Tuning a minibinder against a Paenibacillus NodB homology domain protein

The starting design is a 70-residue minibinder with an N-terminal loop and three helices, and it sits on its target mainly through that loop and helix 1. The target is a NodB homology domain-containing protein from Paenibacillus sp. AR247, possibly just one domain of it. All structures and effects on binding here are computed, not measured.

Target sequence: MPATNFLIVSTVGNPKHPGLPKLTWTQVKLMHRSGIDFYSHTFDSHAYAYVRPEGKTHDRLEPMLMGPEHNKTTGHVETEQEYIRRVKGDLTRADQILRNEIGNRRDILAFPYGGYTQQVLGLCRNLGIQVVFTVKPGIDGPGQYMGYRVNAGGMDNNPIALVESMKHAESLRGYSKAG

Starting design: QYIPDDPDMSLEDMVKVLRHFVEEEAGRISPEDVQQLRDLIQKAEDQGDTEIAREAIRLFNRVMAEVDNQ

Folding the sequences together gives this model.
């Protein structure tokens, strides 16, 4: 079974990203040549945001893929069109970079914190993302990833088992030492 | 309410999420646990230490599991 890693693509080769060890593209390419698959964990959407779904008057703190963002600094609340444009732009950029750098032939996405909406699933289908992964929350340890083929009705009900061996390895294997 | 113990979660995000949910749930949590959580969050931010923040996440989740099972 090949090892699979989901990358937050904006972190690769970005030494200014605070707090976490980061891979370089040289390291990613070396690992890929050794048999490790790399797929999208978005470009730069691995965060919580204040989300205000259309027609609601209250914010919820949720993964930023879950809905329109209320920017607390500017006061701006995204329209539904702005939200979808943000997500489309992020997902497109991540997959284009992965294709360019390591030659991926399939676009696969793991949702940060398992967070998505039906609108995001529809977008994934339209963008040609063939498989999405959700995560069952880990309370005292890492979550469990479950993969699903994307179809016209959303996610296929036949989950794909994932052998997760490298998703969290950047902190354990020394490829990205903490500065 | 649970916060994922996710190795990809940034320190900034951990501190933000912890502060938000600790304050939101403070009325359901013992004053001792609230103070312990606040101290850990502040220490993690002050020291830039992701492992202290993960300790705070695990503590929060255990406390909330107990409260939600009441």
């Amino acid at each position: 079974m090949p090892a699979t890693n989901f990358l937050i693509v904006s972190t690769v080769g970005n030494p200014k990203h605070p707090g976490l060890p980061k891979l370089t593209w040289t390291q990613v390419k070396l690992m890929h040549r050794s048999g490790i698959d790399f797929y999208s964990h978005t470009f730069d959407s691995h965060a919580y945001a204040y989300v205000r779904p259309e027609g609601k008057t209250h914010d919820r703190l949720e993964p930023m893929l879950m809905g329109p963002e209320h920017n607390k600094t500017t006061g701006h609340v995204e329209t539904e069109q702005e939200y979808i444009r943000r997500v489309k732009g992020d997902l497109t950029r991540a997959d284009q970079i992965l294709r360019n750098e390591i030659g991926n032939r399939r676009d696969i996405l793991a949702f940060p914190y398992g967070g998505y909406t039906q609108q995001v699933l529809g977008l994934c289908r339209n963008l040609g993302i063939q498989v999405v992964f959700t995560v069952k929350p880990g309370i005292d340890g890492p979550g469990q990833y479950m993969g699903y083929r994307v179809n016209a009705g959303g996610m296929d009900n036949n989950p794909i088992a994932l052998v997760e061996s490298m998703k969290h390895a950047e902190s354990l294997r020394g490829y990205s030492k903490a500065g | 309410q649970y916060i994922p113990d996710d190795p990809d979660m940034s320190l900034e995000d951990m501190v933000k999420v912890l502060r938000h949910f600790v304050e939101e749930e403070a009325g359901r949590i013992s004053p001792e646990d609230v103070q312990q959580l606040r101290d850990l969050i502040q220490k993690a931010e002050d020291q830039g230490d992701t492992e202290i923040a993960r300790e705070a996440i695990r503590l929060f989740n255990r406390v909330m599991a107990e409260v939600d099972n009441q």

In the binder's loop, Y2 touches target I139, P4 and D6 lie against target Y113, D8 meets target I8 and H46, and M9 contacts target Y48 and Y113. On binder helix 1, D13 and K16 hydrogen-bond to the backbone of target Y48, while V17, H20 and F21 gather around target L61. Binder R62 forms a salt bridge with target D140. Each candidate mutates the binder and is compared with the best design so far.

The first candidate, D8W/D13W, is strongly disfavored by the calculation, and no reliable pose emerges. Tryptophan cannot mimic the way binder D13 nestles against target A47 and Y48 with a backbone hydrogen bond, and it may also crowd target I8 and H46 from binder position 8. Either could be responsible.

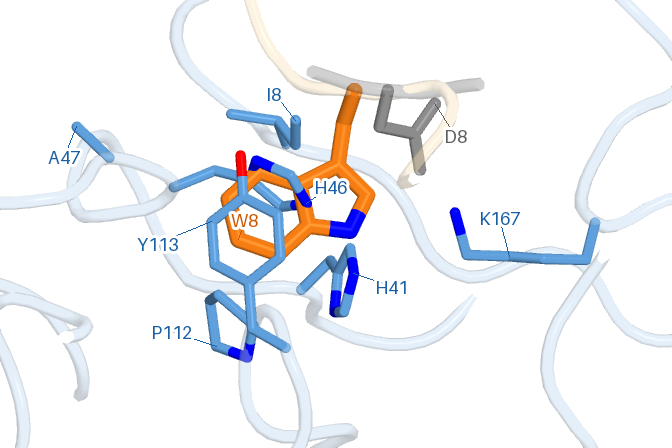
D8W laid onto the earlier pose near target I8, H41 and H46, with the old side chain gray, the new one orange and target residues blue. Throughout, dashed lines are the polar contacts of just the one model drawn; a bond that most other predictions lack is treated as absent in the text.

K16L/E51K is expected to help, and it becomes the best design so far. Binder position 16 trades its hydrogen bond to target Y48 for contact with target L61, a natural partner for leucine. The pose shifts, bringing binder P4 against target Y48 and letting binder H20 hydrogen-bond to target Y50. Position 51, on binder helix 3, has no lasting contact before or after, so the leucine is the likelier cause, though it is not tested alone.

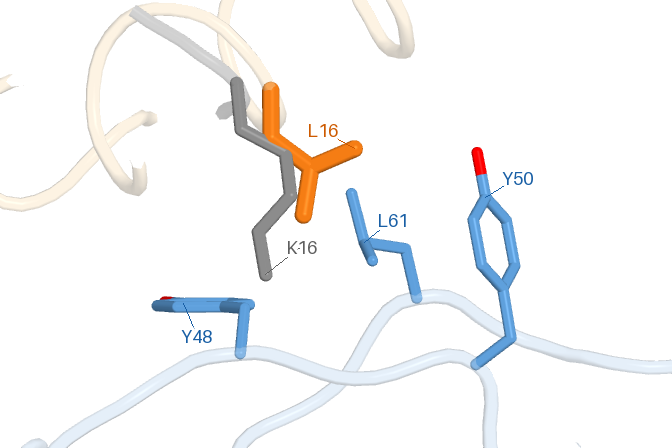
K16L with target Y48, Y50 and L61.

V15I/H20R/F21L is predicted to diminish binding sharply, leaving the placement uncertain. Binder V15 has no steady contact, but H20 engages target Y50 and L61, and F21 also leans on L61. A long arginine and a leucine may fit this patch less well than the rings they replace.

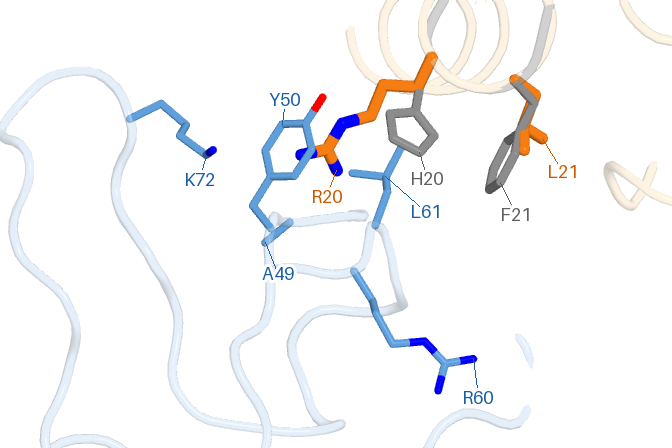
H20R and F21L overlaid on the earlier pose near target Y50, R60 and L61.

With D13E/L16Q/H20K, the design is far inferior by the score and has no dependable pose. Binder D13 by now hydrogen-bonds to target Y113 as well as Y48, and glutamate may overshoot both. Glutamine and lysine meanwhile put polar groups where binder L16 and H20 cover the greasy target L61.

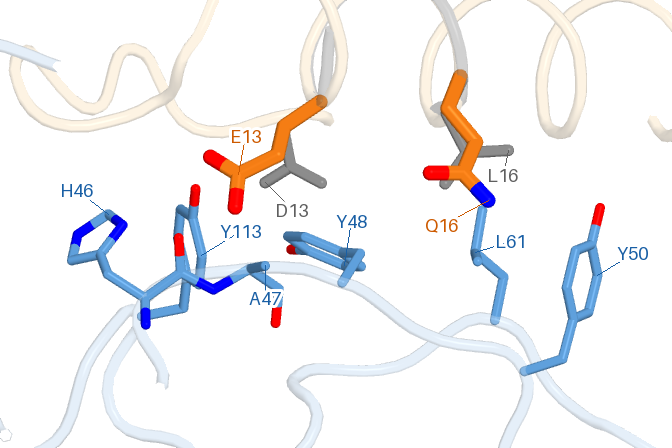
D13E and L16Q on the earlier pose, beside target Y48, L61 and Y113.

D6S/D13Y/L16N is expected to hurt badly, and the model cannot place it with confidence. Serine offers target Y113 less surface than binder D6, tyrosine is bulky for the niche of binder D13, and asparagine is a poor match for target L61. Their effects cannot be separated.

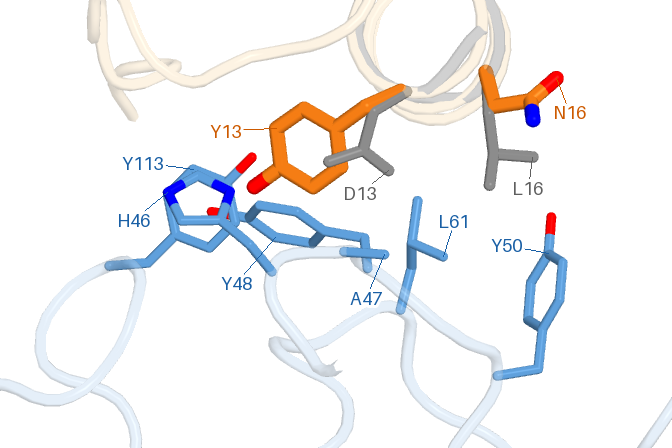
D13Y and L16N superposed on the earlier pose near target A47, Y48 and L61.

The calculation heavily disfavors D6E/D8E/M9S, which also lacks a credible pose. The glutamates keep the loop's charge but lengthen the side chains facing target Y113, I8 and H46. Serine removes most of the nonpolar surface that binder M9 lays across target Y48 and Y113, plausibly a serious loss.

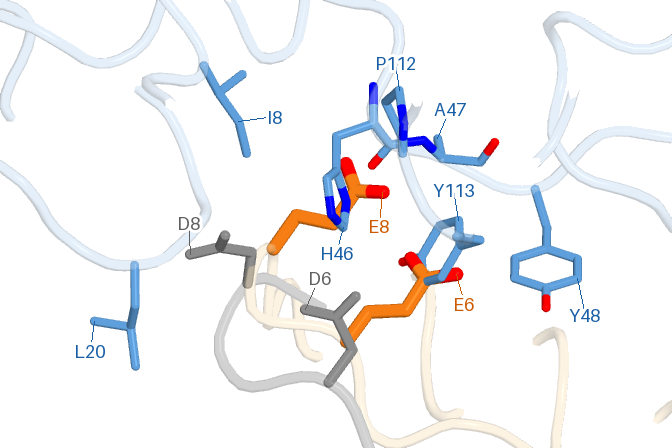
D8E and D6E on the earlier pose near target I8, H46 and Y113.

S10T/D13E is predicted to diminish binding greatly, with no trustworthy pose. Binder S10 only grazes target P18 and G19, so suspicion falls on D13E. Its extra methylene could misplace the carboxylate that bonds to target Y48 and Y113, although threonine might also disturb the loop.

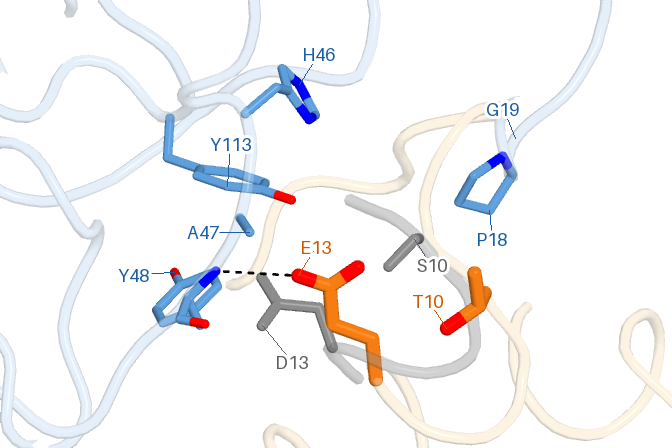
D13E and S10T with target P18, G19, Y48 and Y113.

R38K/R58E is superior by the score and is carried forward alongside K16L/E51K. Neither position, on binder helices 2 and 3 respectively, holds a steady contact before or after, so the contacts do not explain the gain.

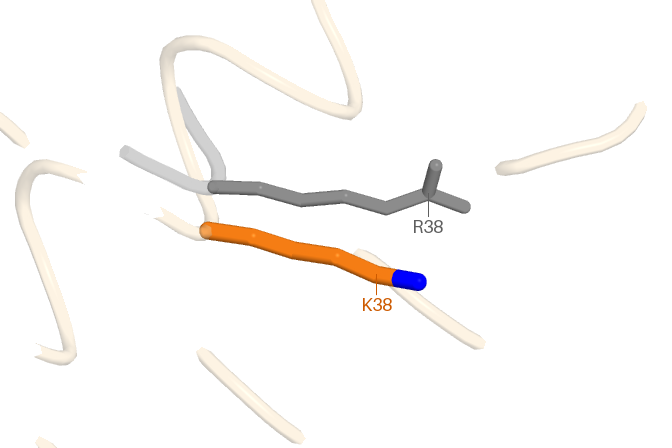
R38K, with no target residue close enough to draw.

D6V/F21I is expected to hurt a great deal, and its pose is unresolved. Binder D6 rests on target Y113 and binder F21 on target L61. Both replacements branch close to the backbone, which may suit neither the loop's shape nor the helix's packing.

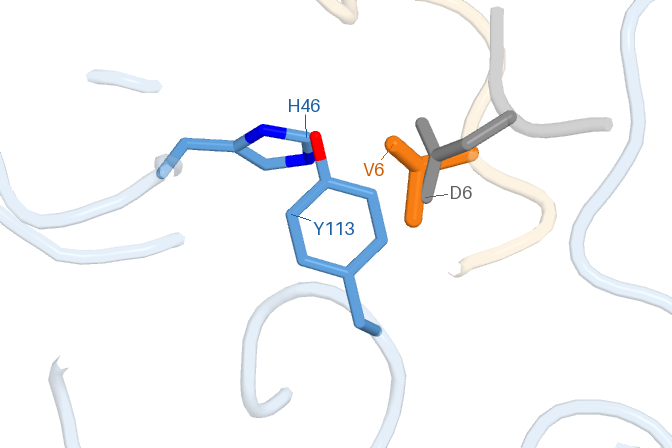
D6V laid onto the earlier pose beside target H46 and Y113.

D5Y/L16I comes out far inferior by the score, without a convincing pose. Binder D5 has no stable contact to lose, whereas L16 lies against target L61. Isoleucine is just as hydrophobic as leucine, so shape may matter here, unless the new tyrosine is what upsets the complex.

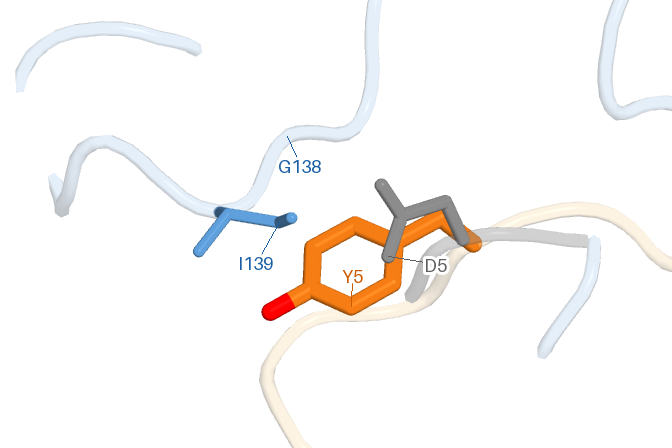
D5Y overlaid on the earlier pose near target G138 and I139.

D5N/F21Y/T50V leaves predicted binding about the same and is not kept. In a shifted pose, binder N5 gains a hydrogen bond to target D140, but binder Y21 only brushes target L61, and binder position 50 loses its faint touch on target G19. Gains and losses may cancel.

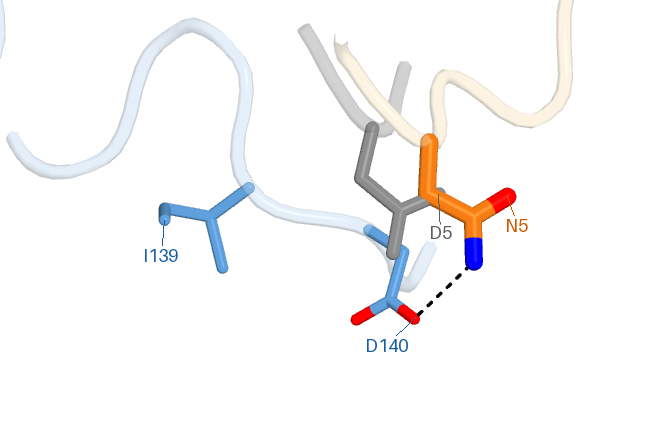
D5N with target I139 and D140.

F21Y/E45A is roughly level by the score and is also set aside. Tyrosine again loosens the contact with target L61, and binder H20 loses its hydrogen bond and packing with target Y50. Binder position 45 stays off the interface. These lost contacts appear to cost little.

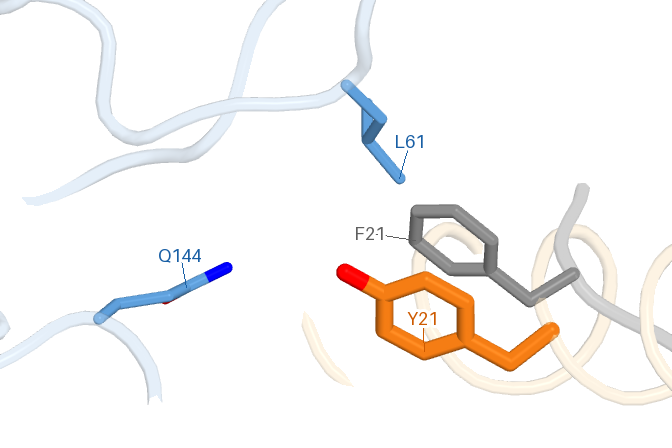
F21Y with target L61 and Q144.

For K38Q/T50E, the calculation sees no real difference, and the best design so far stands. Binder position 38 remains out of contact, binder E50 merely skims target P18 and G19, and binder H20 stops packing against target Y50. Such marginal changes fit a flat result.

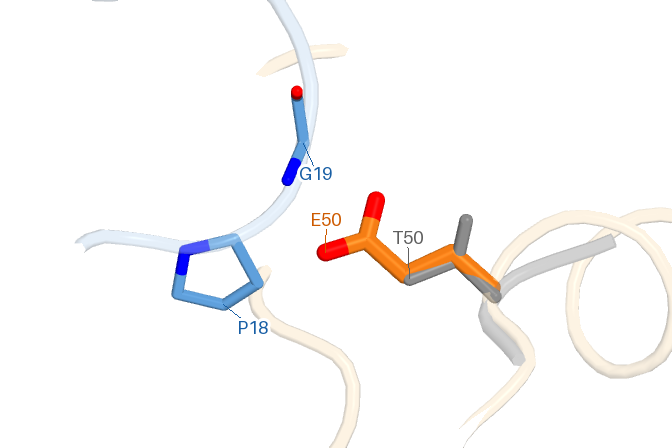
T50E with target P18 and G19.

P7L/D13W/L16Y is strongly disfavored by the calculation and yields no reliable pose. Large rings replace binder D13, bonded to target Y48 and Y113, and binder L16, seated on target L61, and they may not fit. Binder P7 makes no steady contact, but losing proline could loosen the loop.

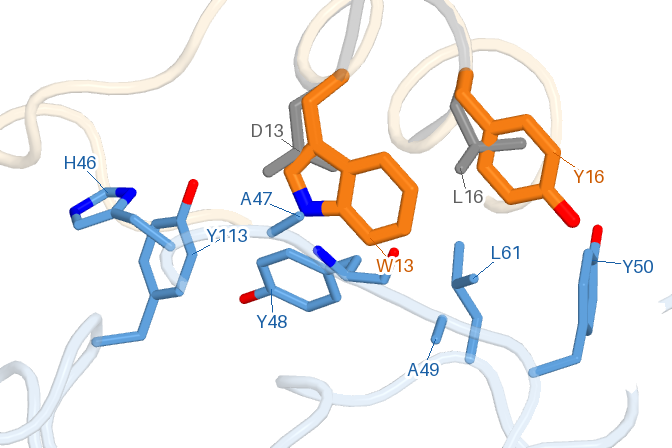
D13W and L16Y on the earlier pose near target Y48, L61 and Y113.

P4V/D6R/L16I is predicted to diminish binding severely. The binder adopts a different pose. Its V4 gives up proline's packing on target Y48 and Y113, forming backbone hydrogen bonds to Y48 and L61 and touching E62. Its R6 lies against target P63 and Y113 and bonds to the backbone of Y113 and G114, while its I16 loses target L61. The new hydrogen bonds apparently cannot make up for the original fit.

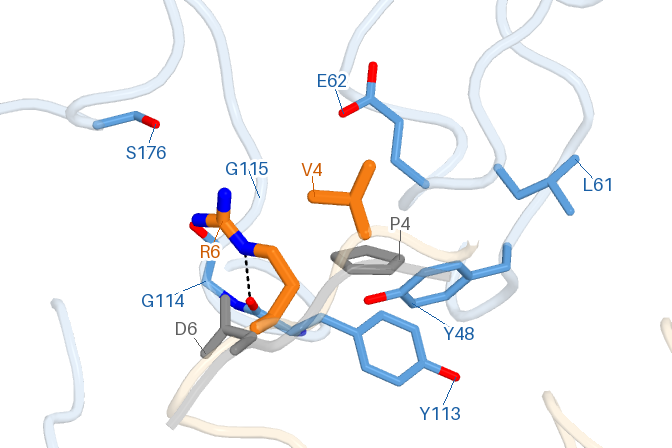
D6R and P4V, with the old binder laid onto the new pose, near target Y48, L61, Y113 and G114.

V17R/R54H is expected to hurt considerably, and no clear pose is found. Binder R54 has no lasting contact, but binder V17 tucks against target Y48 and L61. Forcing a long, charged arginine into that hydrophobic spot is the more probable cause.

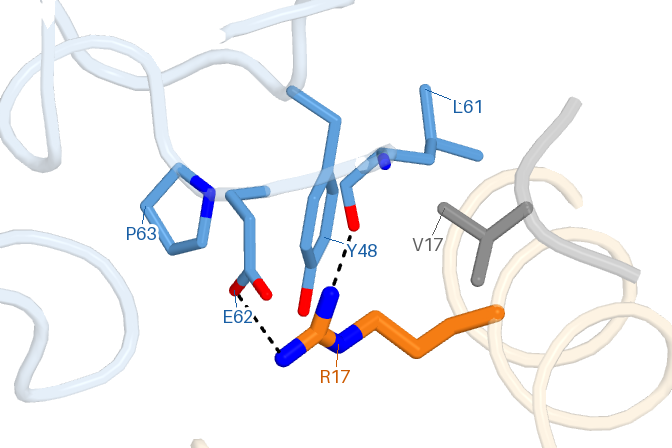
V17R superposed on the earlier pose near target Y48, L61 and E62.

D8Y/F21Y/V22L is predicted to boost binding and becomes the best design so far. Where binder D8 touches only target I8 and H46, Y8 also reaches F6, P21 and H41 and hydrogen-bonds to the backbone of F6. Tyrosine seems well suited, offering a ring for these nonpolar and aromatic neighbors and a hydroxyl for the backbone. Binder L16 gains contact with target Y48, Y21 again just brushes target L61, and L22 has no steady contact. Since earlier candidates carrying F21Y are neutral, D8Y is the likeliest contributor, though it is not isolated.

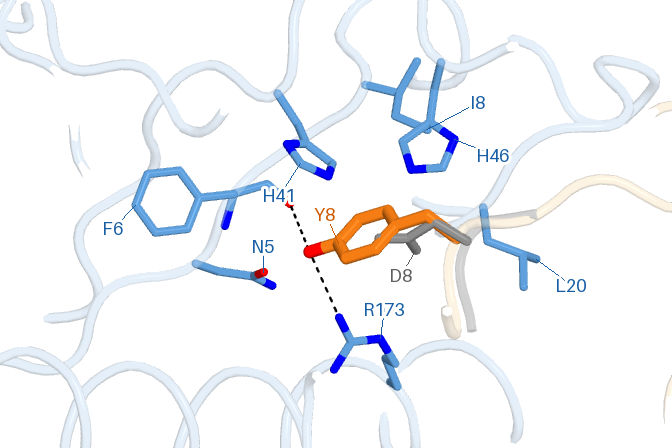
D8Y with target F6, I8, H41 and H46.

The overall best design carries D8Y/K16L/F21Y/V22L/R38K/E51K/R58E. It is far superior to the start by the score, and its interface is predicted with confidence.

Final design: QYIPDDPYMSLEDMVLVLRHYLEEEAGRISPEDVQQLKDLIQKAEDQGDTKIAREAIELFNRVMAEVDNQ

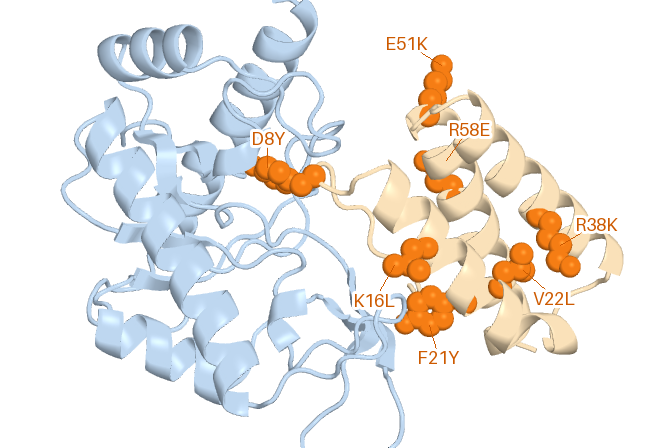
The final complex, with the target pale blue, the binder pale orange and side chains that differ from the start as orange spheres.

The predictions favor a binder that covers target Y48, L61 and Y113 and reaches toward F6, I8, H41 and H46. In the binder's loop, that means tyrosine at 8, proline at 4 and methionine at 9 against target Y48 and Y113, and aspartate at 6, which in the final model also hydrogen-bonds to target H46. On binder helix 1, they favor a short aspartate at 13 to bond with target Y48 and Y113, nonpolar leucine at 16 and valine at 17 against Y48 and L61, and histidine at 20 beside L61. Binder position 21 accepts phenylalanine or tyrosine.

They argue against longer or bulkier residues at binder position 13, replacing aspartate at 6, polar, bulky or beta-branched substitutes for leucine at 16, arginine at 17, long cationic side chains at 20 and aliphatic ones at 21. Every candidate combines mutations, so each of these preferences remains an inference.